# Reshaping a nanobody against the sulfur carrier protein ThiS

An arginine projects from a strand of *Paludibaculum* ThiS, with two acidic residues just before it and an isoleucine just after. Its long stem can pack against other side chains, while its charged tip can form hydrogen bonds and salt bridges.

Target sequence: MPIKVNGEDRIVPAGLNIRQLLAHLGLDSGRVAVELNREIVRKPDWESTAVESGASLEIVTFVGGGSR

Starting nanobody: QVQLVESGGGSVQAGGSLRLSCAASGQPLSTYPVGWFRQAPGKEREGVAALFDYGTSTYYADSVKGRFTVSLDNAKNTVYLQMNSLKPEDTALYYCAAQRLGYDSSGRLKNENYWGQGTQVTVSA

Computed backbone of the complex, before any changes:
């Protein structure tokens, strides 16, 4: 299933939700923020949000140990 | 660092077969999702086939399903695309890509995105 991730064309398995897609990409779900088709999707909604063919994702990491 | 070299392209008549190879150096391809893409003149690049999960899961675009087969040879560190029953519509420049996200040692997103130079496939009516 073709999608874009951070502006790059990529093929991923079909039928994944956001949590499953992150696992497929090798990403720790506790360390990223996800934007799907220009809308932020919060972690509680990942398992209920399907990724469709042609989707555009932006994935950014939280830097561990950051001070605020 | 991964370097990818495609080979096996050429000209065939419709109904013919070709086998493309994507040979890698630097890292085992088994640790990457590997995709085949193609781009015909004047068209957008499209995903054709892919291997995931150490070669245990596959994807095929509907336009090639049943005609193309992707496989991995770990000993040769090479992914193959077997293309059967070729049609003029399959004419394109074919690329392989090894693509993986992960984290570097400082916890930042590590984007590994390696592409071959492409190999031309031309299918005559």
């Amino acid at each position: 299933m073709p999608i874009k991730v951070n502006g790059e064309d990529r093929i991923v398995p079909a039928g994944l939700n956001i949590r499953q897609l992150l696992a497929h990409l090798g990403l720790d779900s506790g360390r990223v923020a996800v934007e799907l088709n220009r809308e932020i999707v919060r972690k509680p909604d990942w398992e209920s949000t399907a990724v469709e063919s042609g989707a555009s994702l932006e994935i950014v990491t939280f830097v561990g140990g950051g001070s605020r | 660092q991964v370097q990818l070299v495609e080979s096996g392209g050429g000209s065939v008549q419709a109904g013919g077969s070709l086998r493309l190879s994507c040979a890698a150096s630097g890292q085992p391809l088994s640790t990457y999702p590997v995709g085949w893409f193609r781009q015909a003149p004047g068209k957008e690049r499209e995903g054709v086939a892919a291997l995931f999960d150490y070669g245990t899961s596959t994807y095929y675009a509907d336009s090639v399903k049943g005609r193309f087969t992707v496989s991995l040879d770990n000993a040769k560190n090479t992914v193959y695309l077997q293309m059967n029953s070729l049609k003029p519509e399959d004419t394109a420049l074919y690329y392989c890509a090894a693509q993986r996200l992960g984290y570097d040692s400082s916890g930042r997103l590590k984007n590994e995105n390696y592409w071959g130079q492409g190999t031309q496939v031309t299918v005559s009516a």

All structures and outcomes here are a model's predictions, plausible but untested by experiment. Residues are numbered sequentially along each chain, without an antibody numbering scheme.

In the starting design, the binder's framework F37 lay across target D9, R10 and I11, and its R45 formed a salt bridge with D9. CDR2 gathered around target I11, while CDR3 reached toward L27 and T61. Each trial swapped residues in the binder and was compared with the best design so far.

## Trial 1: P33→E, Q99→T and L109→I

In CDR1, P33 had no lasting contact. In CDR3, Q99 hydrogen-bonded to the backbone of target D9 and leaned on R10, while L109 touched target L27 and T61.

The three swaps made the design far more likely to bind, by the model, and all were carried forward. E33 formed a salt bridge with target R10 and a hydrogen bond with H24. T99 still rested on R10, without the backbone bond, and I109 added target I59 and V60 to leucine's contacts. Elsewhere, binder N111 engaged target V5 and E8, while binder Y103 loosened its hold. The charge pair and broader hydrophobic packing are both plausible contributors, but this trial could not separate them.

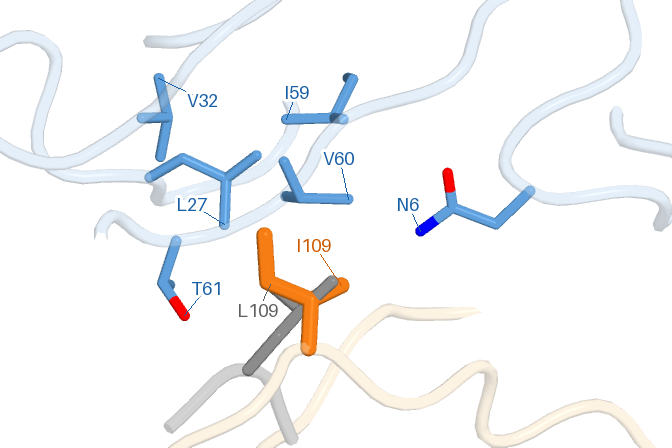
L109→I near target N6, L27, V32, I59, V60 and T61, with the old side chain gray, the new one orange and target residues blue. In every panel, a dashed line is a polar contact in that particular model; the text counts only contacts that most of the models share.

## Trial 2: R100→Q

R100, in CDR3, only grazed target R10. With glutamine there, the design ranked far lower, and the model found no reliable placement for it. So faint a contact does not explain the loss; the arginine may have supported the loop's shape.

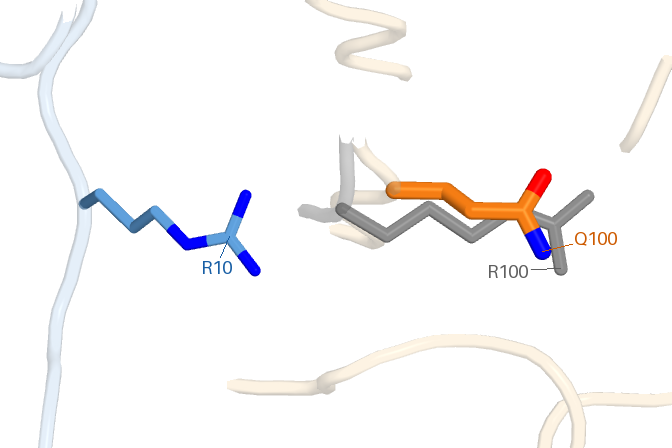
R100→Q beside target R10.

## Trial 3: Y59→L, T99→E and I109→S

Y59, in CDR2, covered target M1, P2 and I11. T99 rested on target R10, and I109 on the patch formed by L27, I59, V60 and T61.

The model judged this variant far less likely to bind and left its contacts uncertain. Losing an aromatic ring, adding a charge and putting a small polar residue on a hydrophobic patch could each have hurt.

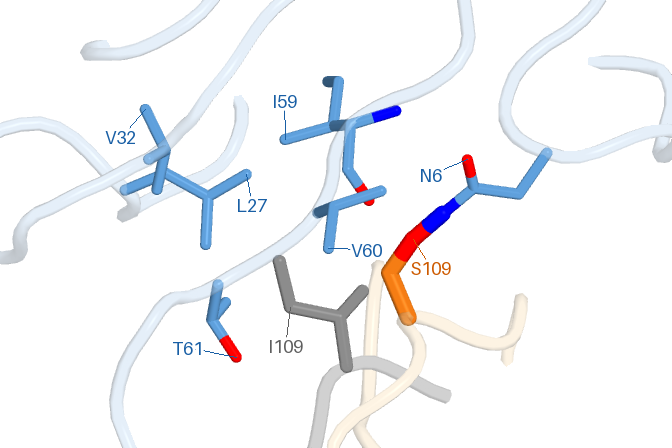
I109→S with target N6, L27, V32, I59, V60 and T61.

## Trial 4: R100→Y

Tyrosine replaced the arginine that brushed target R10. The variant fell far down the ranking, with no dependable pose. An aromatic ring served no better than an amide, suggesting that bulk alone could not stand in for arginine.

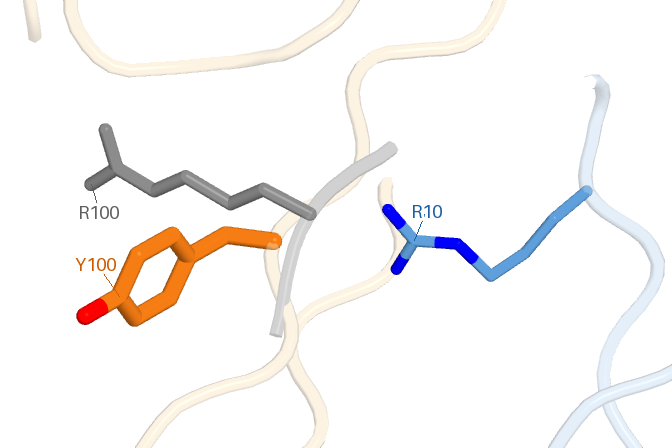
R100→Y next to target R10.

## Trial 5: F52→Y, Y59→R and R108→P

F52 lay against target I11, V12, P13 and H24, and Y59 against M1, P2 and I11. R108 skimmed target T61.

Predicted binding became far less likely, and the complex could not be placed with confidence. The CDR2 swaps brought a hydroxyl and a charge to a largely nonpolar surface, while proline may have constrained CDR3. Their separate effects remained unknown.

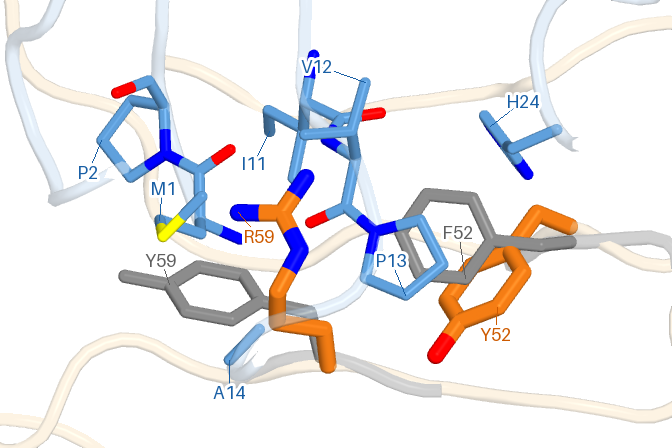
F52→Y and Y59→R, with the variant laid onto the earlier pose, near target M1, P2, I11, V12, P13 and H24.

## Trial 6: L101→F, I109→T and N111→S

L101 nestled among target V5, R10, L25 and L27, and I109 covered the patch around I59. N111 hydrogen-bonded to target R10 and the backbone of V5 and N6, and also touched E8.

This combination ranked far lower. F101 kept leucine's partners, but T109 packed only against target L27, with a backbone hydrogen bond to T61, and S111 scarcely reached R10. Binder T99 also lost R10, while binder R108 picked up target V63. Thinner packing at 109 and lost hydrogen bonds at 111 seem the likeliest costs.

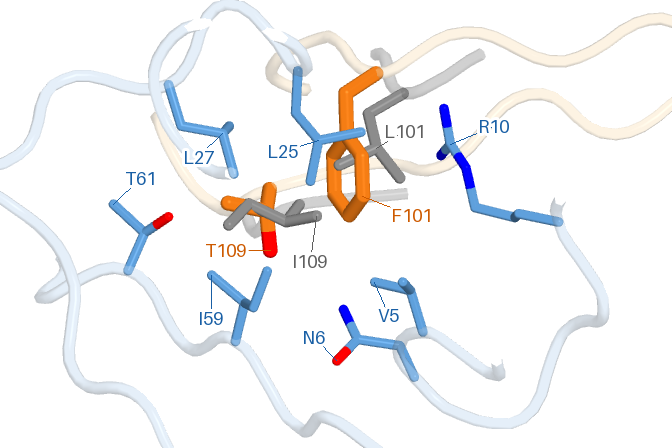
L101→F and I109→T among target V5, N6, R10, L25, L27, I59 and T61.

## Trial 7: T99→F

The small threonine resting on target R10 became phenylalanine. By the model, the result was less likely to bind. F99 still touched R10, and binder Y103 gained packing against target T61, so the contacts offered no clear explanation. A large ring may simply fit less comfortably here.

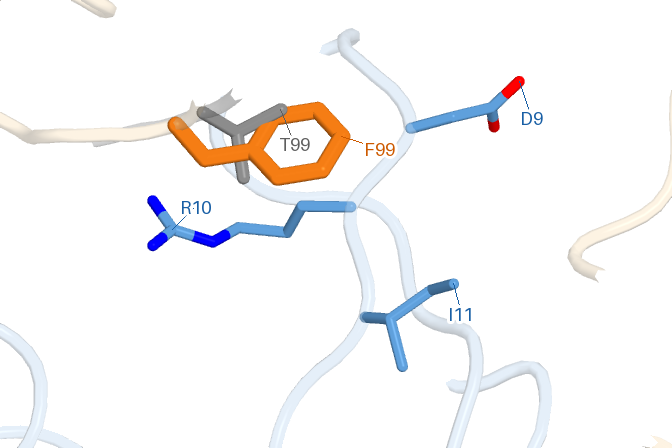
T99→F facing target D9, R10 and I11.

## Trial 8: R100→E

This swap reversed the charge of a residue at the fringe of target R10. The design ranked lower, though less severely than with glutamine or tyrosine.

E100 remained peripheral, but the loop's contacts shifted. Binder G102 made a backbone hydrogen bond with target L25, Y103 met target L27 and V32, and L101 lost L27. This fits a role for position 100 in shaping CDR3. Charge alone is a poor explanation, since reversing it cost less than removing it.

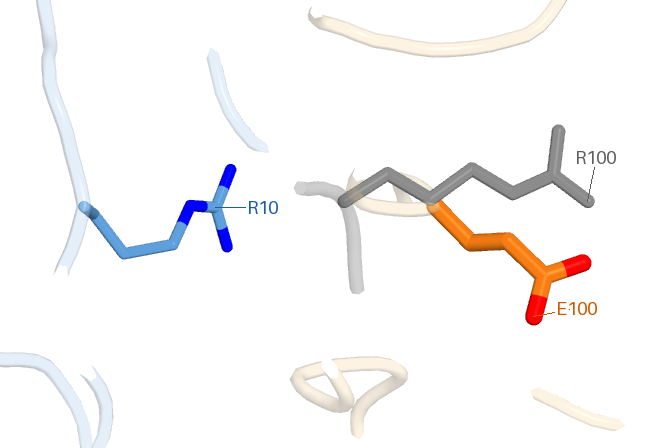
R100→E alongside target R10.

## Trial 9: N113→R

N113, late in CDR3, lightly touched target E8, D9 and R10. Arginine left the design far less likely to bind in the model, with no trustworthy pose. Although two acidic residues were nearby, the long cation may have been crowded, or repelled by target R10.

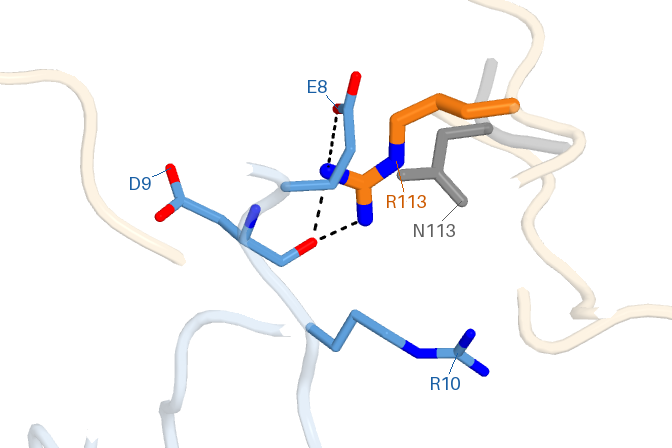
N113→R near target E8, D9 and R10.

## Trial 10: E33→Q

E33 held the salt bridge to target R10 and both packed against and hydrogen-bonded to H24. Its neutral counterpart ranked far lower, and the model could not settle on a placement.

Glutamine has nearly the same shape as glutamate and can still form hydrogen bonds. This single swap therefore suggests that the negative charge facing R10 was what mattered.

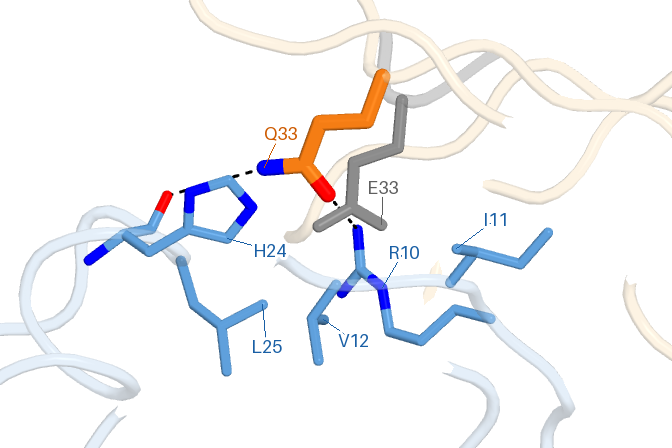
E33→Q with target R10, I11, V12, H24 and L25.

## Trial 11: L101→D

L101 occupied the mostly hydrophobic space among target V5, R10, L25 and L27. With aspartate, modelled binding was far less likely.

D101 traded that packing for a salt bridge to target R10 and a hydrogen bond and contact with H24. Binder N111 also lost its hold on target V5 and E8. The new charge pair apparently could not repay the loss of a well-seated nonpolar side chain.

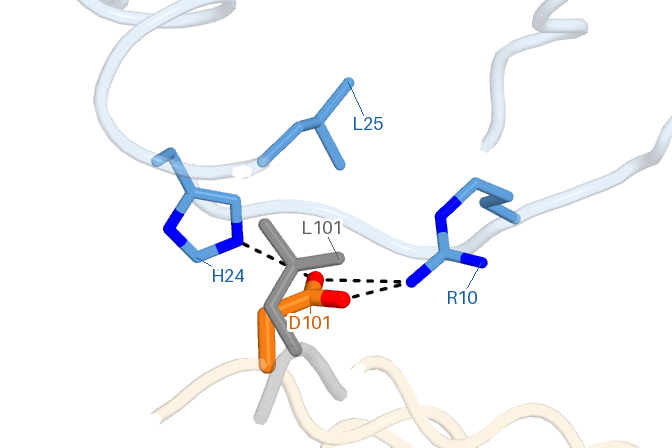
L101→D, with the old binder laid onto the new pose, near target R10, H24 and L25.

## Trial 12: D53→V, N111→S and N113→M

D53, in CDR2, had no consistent target partner. N111 bonded to target V5, N6 and R10, and N113 brushed E8, D9 and R10.

The variant ranked far below the best design so far and gave no reliable structure. Serine may again have been too short for asparagine's hydrogen bonds, but the accompanying swaps prevent assigning blame.

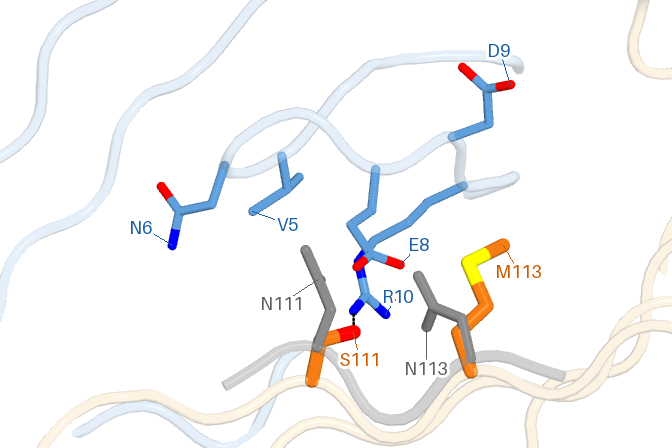
N111→S and N113→M beside target V5, N6, E8, D9 and R10.

## Trial 13: T99→W, Y103→L and I109→L

T99 leaned on target R10, Y103 grazed L27, D28 and T61, and I109 covered L27, I59, V60 and T61. The model rated the variant less likely to bind.

W99 kept target R10 and added packing and a backbone hydrogen bond with I11. L103 only skimmed T61, while L109 retained all of isoleucine's partners, so that broader packing did not require isoleucine. Binder N113 gained a hydrogen bond to R10, but E33 lost its salt bridge. The bulky tryptophan may have disturbed that pair.

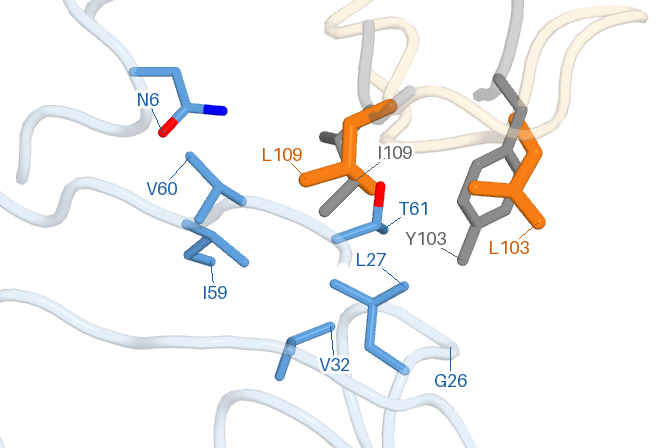
I109→L and Y103→L near target G26, L27, V32, I59, V60 and T61.

## Trial 14: T99→E

Glutamate replaced the threonine against target R10, this time as a lone swap. The design ranked far lower, and its pose was uncertain. Being near an arginine was evidently not enough: the carboxylate may have been repelled by target D9 or binder E33. This swap alone could account for the drop in trial 3.

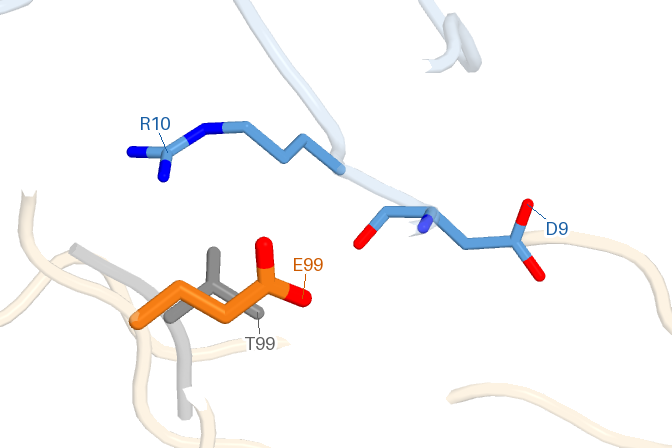
T99→E next to target D9 and R10.

## Trial 15: E112→D

E112, in CDR3, made no persistent contact with the target. Shortening it by one methylene made the design more likely to bind, by the model, and the swap was carried forward. D112 had no steady partner either, so its contacts do not explain the gain. The shorter acid may have favored a suitable loop conformation.

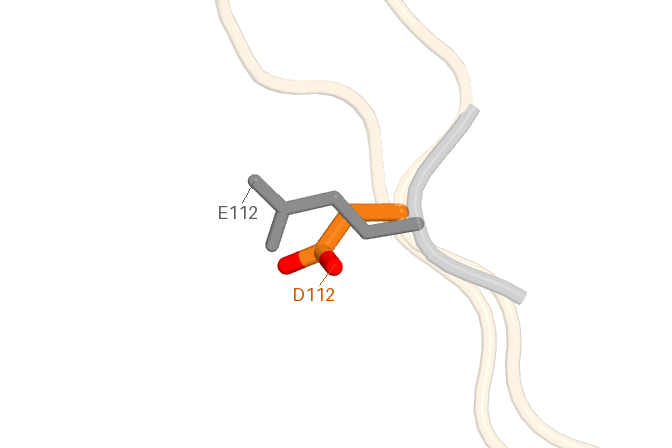
E112→D, with no target residue close enough to be drawn.

## Trial 16: A50→V, F52→L and N113→A

In the design carrying D112, A50 touched target I11, F52 spanned I11, V12, P13 and H24, and N113 hydrogen-bonded to target E8.

Together the swaps ranked far lower and yielded no dependable complex. Valine may have crowded I11, leucine may have covered less surface than the ring, and alanine could not supply a side-chain hydrogen bond. None was tested alone.

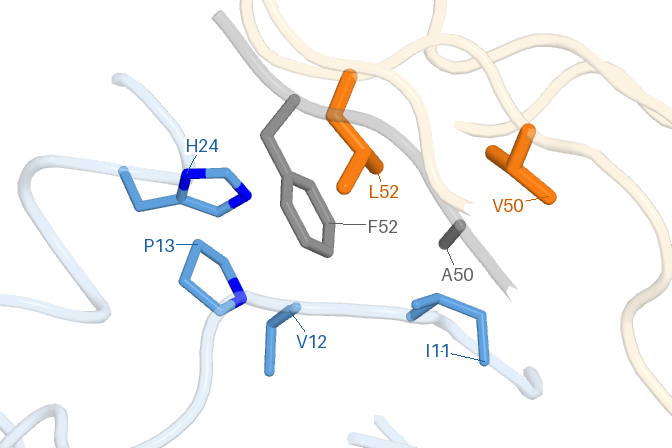
F52→L and A50→V against target I11, V12, P13 and H24.

## The design with P33→E, Q99→T, L109→I and E112→D

The best design overall came from trial 15. It ranked far higher than the start, although the model was only moderately sure of its interface.

Final sequence: QVQLVESGGGSVQAGGSLRLSCAASGQPLSTYEVGWFRQAPGKEREGVAALFDYGTSTYYADSVKGRFTVSLDNAKNTVYLQMNSLKPEDTALYYCAATRLGYDSSGRIKNDNYWGQGTQVTVSA

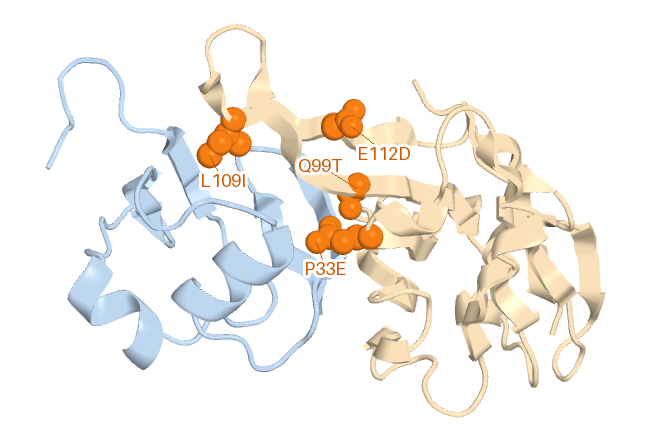
The whole final complex, with the target pale blue, the binder pale orange and side chains that differ from the start as orange spheres.

## What ThiS wants from a binder

The predictions favor an acid at binder position 33, paired with target R10, and a compact, neutral threonine at 99. They favor hydrophobic side chains at 101, among target V5, L25 and L27, and at 109, on the patch around I59. Evidence from combined swaps, which is less direct, supports aromatics at 52 and 59 around target I11, and asparagine at 111 to reach the backbone of V5 and N6. Framework F37, R45 and W115 met target D9 but were never varied.

The predictions disfavor neutralizing position 33, adding acids at 99 or 101, placing large rings at 99 and putting arginine at 113. They also favor keeping binder R100 and D112, which hardly met the target but may help CDR3 present the residues that did.